A phenylalanine on a loop, with isoleucine, leucine and valine close by, was the most distinctive residue of this site, which also took in a tyrosine and several charged side chains. The target was a DPANN-group protein containing the guanine nucleotide exchange domain of translation elongation factor EF1B beta/delta, and the binder was a nanobody. All structures and binding outcomes here were computed, not measured, and may be mistaken.

Target sequence: MGMAMAVYRIYPEENADLAQLVDEISKIDKVKSVQREPIAFGLEVIKVGILFDDKKDKPEETEEKIRSLAGVREMESLDVTLIS

Starting nanobody: EVQLVESGGGVVQPGGSLRLSCAASGSISRIDIAAWYRQAPGKQRELVALIILGRPLKSADSVKGRFTISRVNAKDTVYLQMNSLRPEDTALYYCYMLKLLFDGEAEYWGQGTLVTVSS

A model of the two together, with the target as the first chain:
């Protein structure tokens, strides 16, 4: 079994509707967690976890779907962990 | 321990330009957010401009179109280009950097560089 969890931080555009963005990210296949996280300056970022088969799936496909959403300014990889 | 060091301040006539630089005294593996603040005598410190990763996010209304924050090639050096300077821009300018950790944050402040705009 070659399952992996990848965690990302999404930096929204300044005027993005964060509730809508969270909802759209949550609908993407392989996305398992989506959490808003407050940071300095009264800003928020979104922490996203995806679960994929590291031998079968290409996480780049899911990453591109997230990156292409309206309101996504930047996307940063935080961690990749093998589960099995 | 990492310290931020500002440079490029000085005395300039109204309408002039200055470029402030901010560099870390040590190595910071990654900075997520950087900013410039300023504090004029008798006033509270205010945010001047903010940059996330490599793209500016916002600046104070009073400096829009005149000041530009930037970073070069993911270096730990941050710049503030100040054009069309006015007497009200006179202040001590501080560099700020923020590293977002998996849980929590690490903040870094500079000691400030003085900008004086007078004829």
């Amino acid at each position: 079994m070659g399952m992996a969890m990848a965690v990302y931080r999404i930096y929204p555009e300044e005027n993005a509707d964060l509730a809508q963005l969270v909802d759209e990210i949550s609908k993407i296949d392989k996305v398992k967690s989506v959490q808003r996280e407050p940071i300095a300056f009264g800003l928020e970022v979104i922490k996203v976890g995806i679960l994929f088969d590291d031998k079968k799936d290409k996480p780049e496909e899911t990453e591109e779907k997230i990156r292409s959403l309206a309101g996504v300014r930047e996307m940063e990889s935080l961690d990749v962990t093998l589960i099995s | 321990e990492v310290q931020l060091v500002e440079s490029g301040g000085g005395v300039v006539q109204p309408g002039g330009s200055l470029r402030l630089s901010c560099a870390a005294s040590g190595s910071i593996s990654r900075i997520d957010i950087a900013a410039w603040y300023r504090q004029a005598p008798g006033k509270q410190r205010e945010l001047v401009a903010l940059i996330i990763l490599g793209r500016p996010l916002k600046s104070a209304d009073s400096v829009k179109g005149r000041f530009t924050i930037s970073r070069v090639n993911a270096k730990d050096t941050v710049y503030l280009q100040m054009n069309s300077l006015r007497p009200e821009d006179t202040a001590l300018y501080y560099c700020y950097m923020l590293k977002l950790l998996f849980d929590g944050e690490a903040e870094y402040w500079g000691q400030g560089t003085l900008v004086t705009v007078s004829s």

Numbering runs sequentially along each chain, not by an antibody scheme. The parent sequence means the best design at the time.

## Mutant 1: positions 55, 96 and 100

The binder received Arg55Glu in CDR2, with Tyr96Phe and Leu100Ile in CDR3. The starting nanobody could not be placed reliably on the target, so the old contacts were unknown. By the model, the mutant was less likely to bind, and it was dropped. Its placement was also uncertain, leaving the decline unexplained.

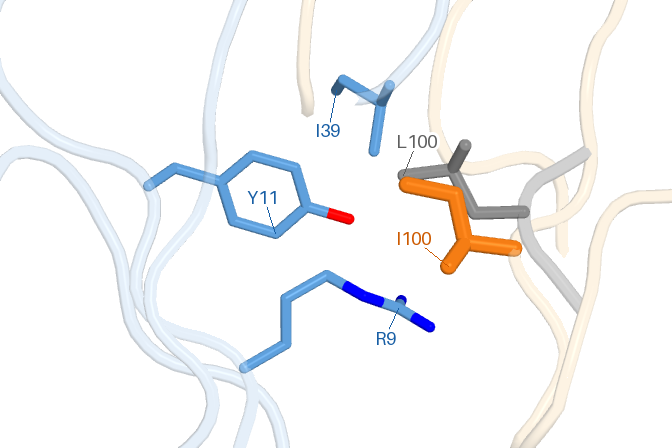
Binder Leu100Ile, with the old side chain gray, the new one orange, and target Arg9, Tyr11 and Ile39 blue. Each close-up shows one of several predicted models, with close polar atoms joined by dashes; only those that persist from model to model count as bonds in the text.

## Mutant 2: position 57

Leu57Asp put a charge in place of a CDR2 leucine with no known partners. Predicted binding hardly changed. No dependable pose emerged, and the parent sequence stayed.

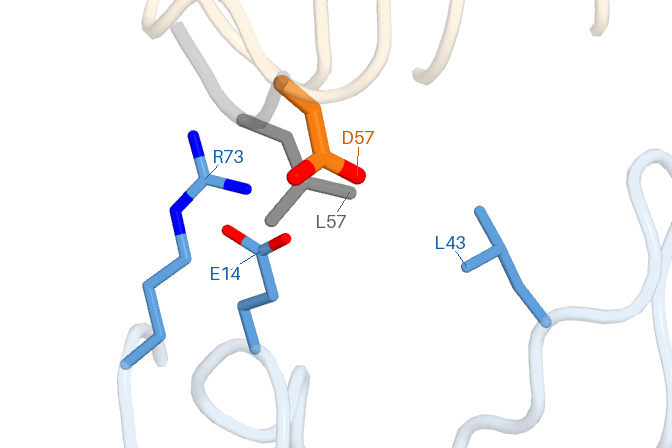
Binder Leu57Asp near target Glu14, Leu43 and Arg73.

## Mutant 3: positions 52 and 96

Ile52Tyr in CDR2 and Tyr96Leu in CDR3 replaced residues whose contacts were likewise unknown. This mutant was expected to be a far stronger binder and became the parent sequence. In a now well-defined complex, binder Tyr52 lay against target Tyr11 and Leu43, and binder Leu96 against target Phe41. The larger ring at 52 may have filled a hydrophobic gap, although neither substitution was tested alone.

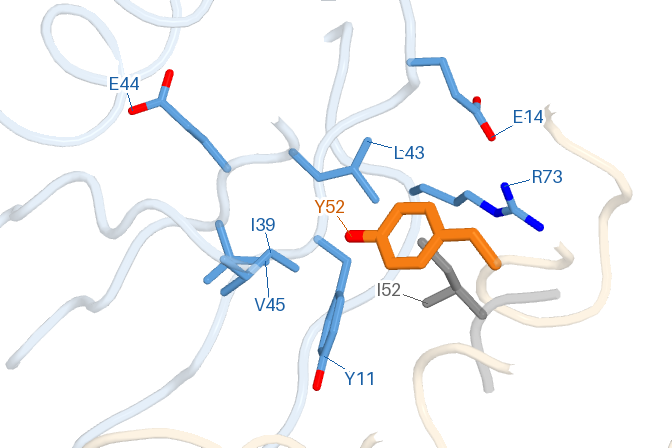
Binder Ile52Tyr among target residues including Tyr11, Ile39, Leu43 and Arg73.

## Mutant 4: positions 30 and 50

Arg30Phe in CDR1 came with Leu50Asp in CDR2. The arginine had touched target Tyr11 and Glu76 and formed a salt bridge with Glu74, while the leucine had rested on target Phe41. Binding became much less likely, by the model, and the pose was no longer trustworthy. Losing the charge pair or forcing a carboxylate against an aromatic ring could each have been responsible.

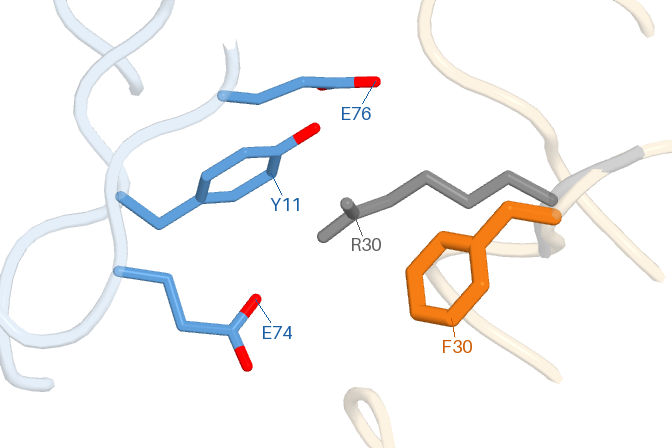
Binder Arg30Phe, overlaid on the earlier design's pose, beside target Tyr11, Glu74 and Glu76.

## Mutant 5: position 101

Leu101Phe enlarged a CDR3 residue whose backbone had hydrogen-bonded to target Arg9. A far weaker binder was expected, with no reliable placement. A backbone bond does not explain a side-chain preference, though the ring may have disturbed the loop's shape.

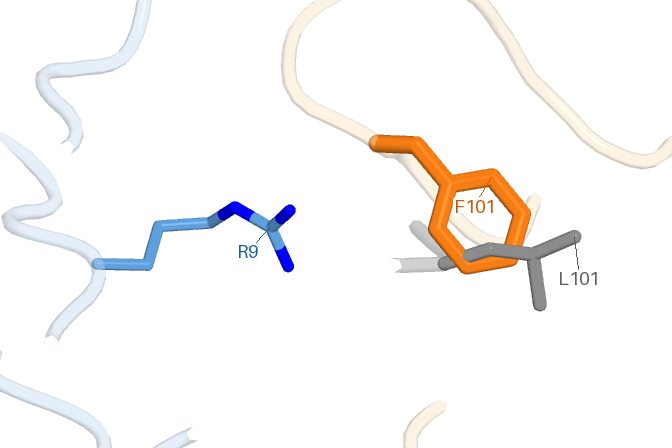
Binder Leu101Phe, overlaid on the earlier design's pose, beside target Arg9.

## Mutant 6: positions 53, 96 and 101

Leu53His, Leu96Ile and Leu101Gln changed three binder leucines. The first, in CDR2, had leaned on target Tyr11 and Arg73 and bonded to Arg73 through its backbone; the others had met target Phe41 and Arg9, respectively. The model made this mutant much less likely to bind and could not settle its position. Added polarity was a plausible cause, but no single substitution could be blamed.

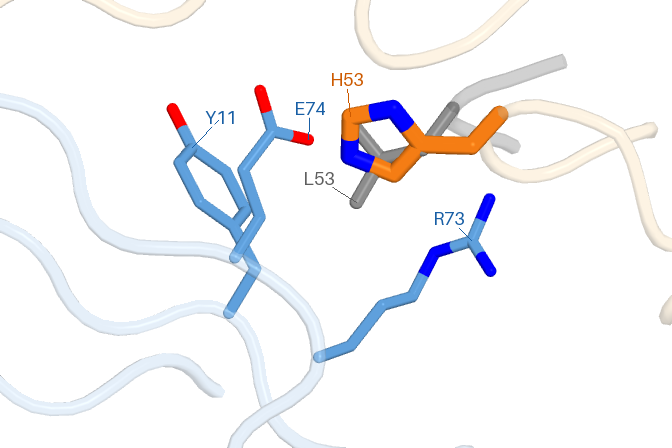
Binder Leu53His near target Tyr11, Arg73 and Glu74.

## Mutant 7: positions 52, 96 and 102

Tyr52Asp and Leu96Arg replaced the binder's partners for target Tyr11, Leu43 and Phe41. Phe102Tyr altered a CDR3 residue that had covered target Val7 and Leu78, its backbone bonded to Lys47. The result was expected to be a much weaker binder, and its pose was unresolved. Two new charges probably suited the hydrophobic surface poorly; the added hydroxyl could not be judged separately.

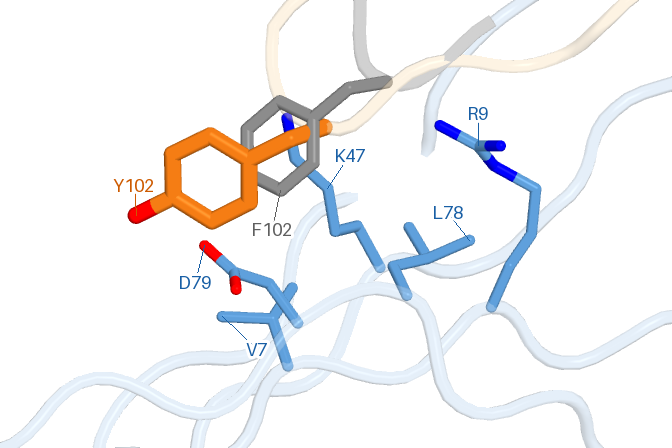
Binder Phe102Tyr with target Val7, Arg9, Lys47, Leu78 and Asp79.

## Mutant 8: position 32

Asp32His replaced a CDR1 aspartate that had hydrogen-bonded to target Tyr11 while sitting near the like charge of target Glu76. By the model, the mutant was more likely to bind, and it was carried forward. The histidine kept the bond and also packed against Tyr11. Binder Tyr52 reached target Ile39, although binder Arg30 lost its packing on Tyr11 and Glu76. Relief of repulsion and added ring contact likely accounted for the gain.

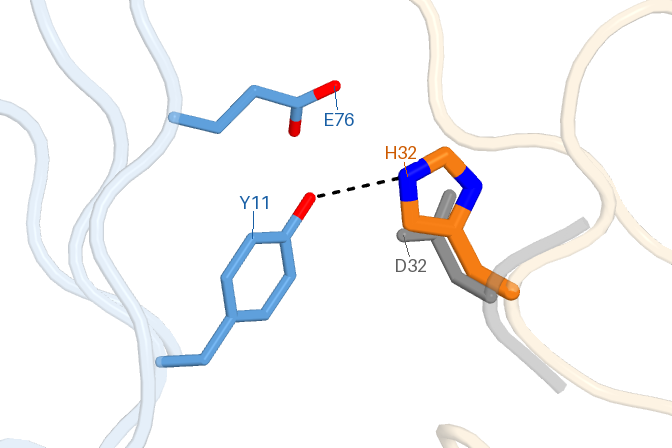
Binder Asp32His beside target Tyr11 and Glu76.

## Mutant 9: positions 29, 96 and 103

Ser29Gly, Leu96Tyr and Asp103Tyr came together. The CDR1 serine had no lasting contact, the leucine had touched target Phe41, and the CDR3 aspartate had formed a salt bridge with target Lys47. Expected to be a stronger binder, this mutant became the parent sequence. The glycine stayed free, the restored Tyr96 met Phe41, and binder Tyr103 only grazed Lys47. These contacts did not explain the gain, but the reversion showed that leucine was not required at 96.

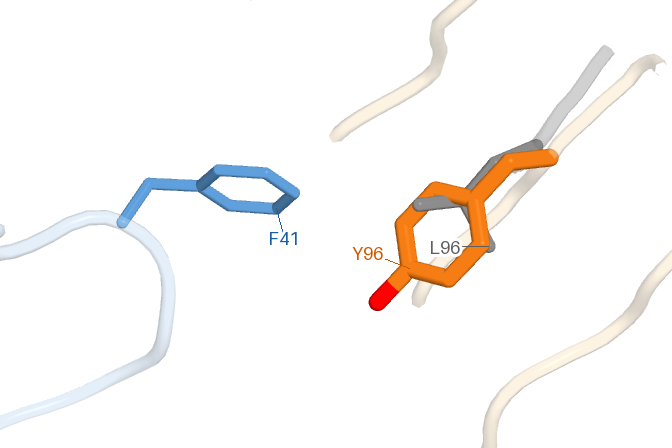
Binder Leu96Tyr beside target Phe41.

## Mutant 10: positions 56 and 107

Pro56Leu in CDR2 and Glu107Asp in CDR3 changed residues without persistent target contacts. The mutant was about as likely to bind, by the model, and was not kept. Neither new residue engaged the target. Binder Glu105 picked up target Ile39, while binder Lys58 lost its hydrogen bond to the target's Phe41 backbone.

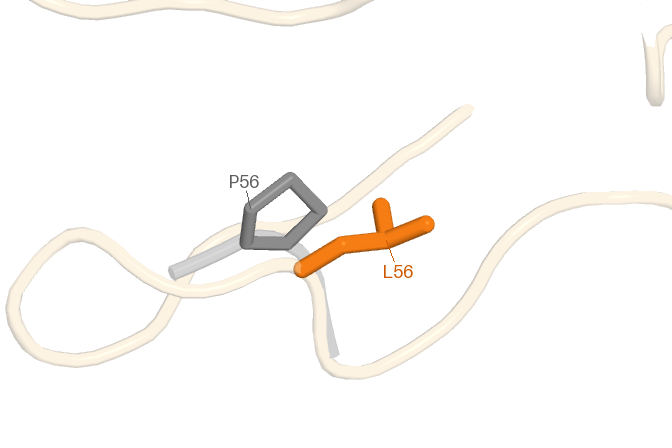
Binder Pro56Leu, with no target residue near enough to draw.

## Mutant 11: positions 52, 102 and 103

The substitutions were Tyr52Arg, Phe102Leu and Tyr103Asp. The old side chains had met, in turn, target Ile39 and Leu43, Val7 and Leu78, and, faintly, Lys47. A much weaker binder was predicted. Binder Arg52 paired with target Glu14 and bonded to the Pro12 backbone, but gave up the hydrophobic packing and approached the positive target Arg73. Binder Leu102 missed Val7, Asp103 regained its Lys47 bridge, and His32 lost its bond to Tyr11. The new salt bridges apparently could not repay the lost packing.

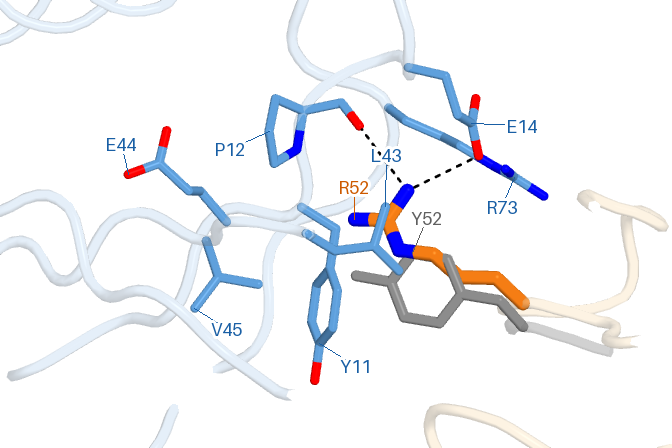
Binder Tyr52Arg among target residues including Pro12, Glu14, Leu43 and Arg73.

## Mutant 12: position 52

Tyr52Leu alone removed the ring that had spanned target Ile39 and Leu43. By the model, binding was far less likely. The leucine kept the backbone bond to target Arg73 but settled on target Tyr11 instead, and binder Leu53 lost its own bond to Arg73. Hydrophobicity seemed insufficient without tyrosine's reach and shape.

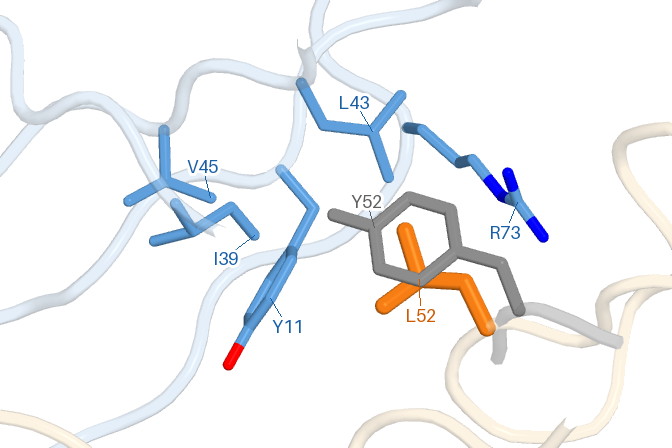
Binder Tyr52Leu with target Tyr11, Ile39, Leu43, Val45 and Arg73.

## Mutant 13: positions 32, 101 and 102

His32Asn, Leu101Ile and Phe102Leu altered the binder's partners for target Tyr11, Arg9, and Val7 with Leu78. This mutant was expected to bind far more weakly. All three positions retained their hydrogen bonds, but the asparagine no longer packed against Tyr11, nor the new leucine against Val7. Binder Tyr52 also let go of target Ile39 and Arg73. Losing two rings may have mattered, though the isoleucine could have contributed.

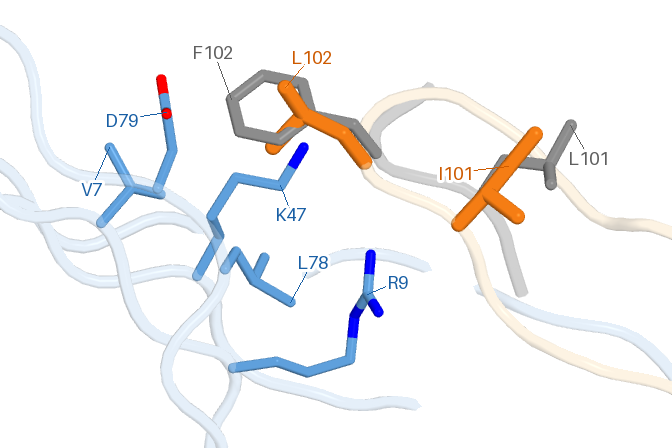
Binder Phe102Leu and Leu101Ile with target Val7, Arg9, Lys47, Leu78 and Asp79.

## Mutant 14: positions 31 and 56

Ile31Val in CDR1 accompanied Pro56Leu; neither old residue had consistently touched the target. The mutant was expected to be neither stronger nor weaker, so the parent sequence stood. The new residues made no stable contacts either. Binder Lys58 again lost its bond to target Phe41, suggesting that bond mattered little.

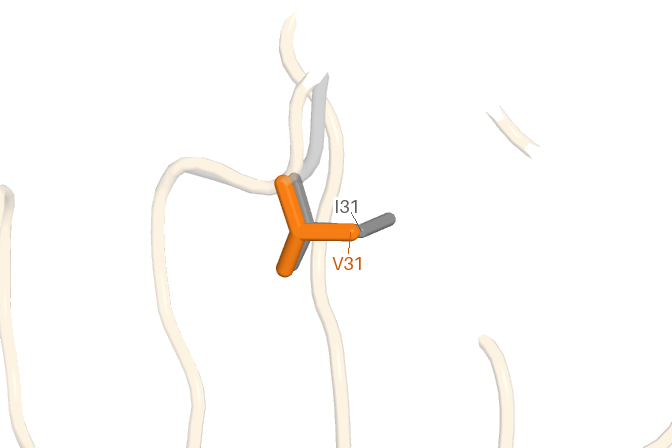
Binder Ile31Val, with no target residue within drawing distance.

## Mutant 15: positions 33 and 55

Ile33Trp enlarged a CDR1 residue resting on target Phe41. Arg55Asp reversed a charge that had paired with target Glu13 while lying against target Arg73. The model rated the mutant far less likely to bind. Yet the tryptophan touched target Tyr11, Ile39, Phe41, Leu43 and Val45, and the aspartate bridged to Arg73. Binder Arg30, His32 and Tyr52 each lost an interaction, with target Glu76, Tyr11 and Ile39 respectively. The bulky ring may have displaced its neighbors, although losing the Glu13 bridge could also have hurt.

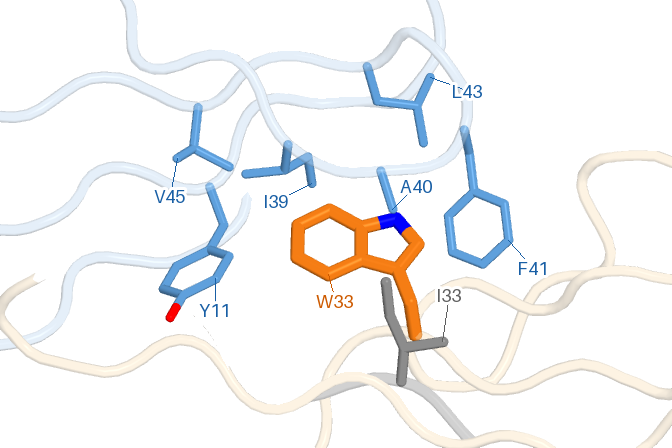
Binder Ile33Trp among target residues including Tyr11, Ile39, Phe41, Leu43 and Val45.

## Mutant 16: position 100

Leu100Ala shortened a CDR3 side chain that had contacted target Arg9 and Ile39. The expected result was a far weaker binder. Alanine reached only Arg9, binder Tyr52 lost target Ile39 and Arg73, and binder Arg30 lost its bridge to target Glu76. Despite some new contacts elsewhere, removing the leucine seemed to unsettle the wider interface.

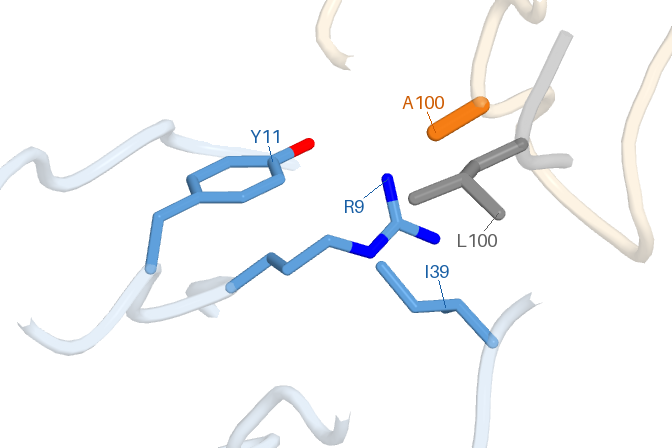
Binder Leu100Ala near target Arg9, Tyr11 and Ile39.

## What the predictions favored

The best design was mutant 9, expected to be a far stronger binder than the start, from which it differed by Ser29Gly, Asp32His, Ile52Tyr and Asp103Tyr.

Final sequence: EVQLVESGGGVVQPGGSLRLSCAASGSIGRIHIAAWYRQAPGKQRELVALIYLGRPLKSADSVKGRFTISRVNAKDTVYLQMNSLRPEDTALYYCYMLKLLFYGEAEYWGQGTLVTVSS

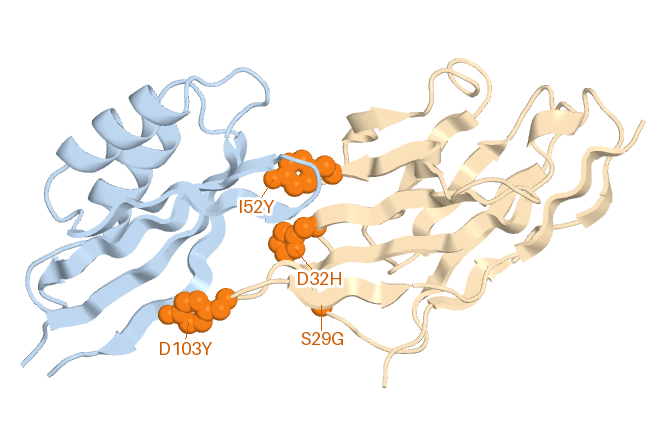
The final complex, with the target pale blue, the binder pale orange and side chains differing from the start as orange spheres.

The predictions favored hydrophobic cover for target Ile39, Phe41 and Leu43. Single substitutions supported tyrosine at binder position 52 and leucine at 100, while binder Ile33, Leu50 and Tyr96 surrounded Phe41. They also supported histidine over aspartate at 32, facing target Tyr11, and leucine over phenylalanine at 101. Evidence from combined substitutions, and so less certain, favored keeping binder Phe102 on target Val7 and Leu78, Leu53 on Tyr11, and arginines at 30 and 55 opposite the target's glutamates.

Binder positions 31, 56 and 107 tolerated the changes tried. The predictions argued against placing charges on the hydrophobic patch, shrinking the side chains that covered it, or trading established packing for extra bulk or salt bridges.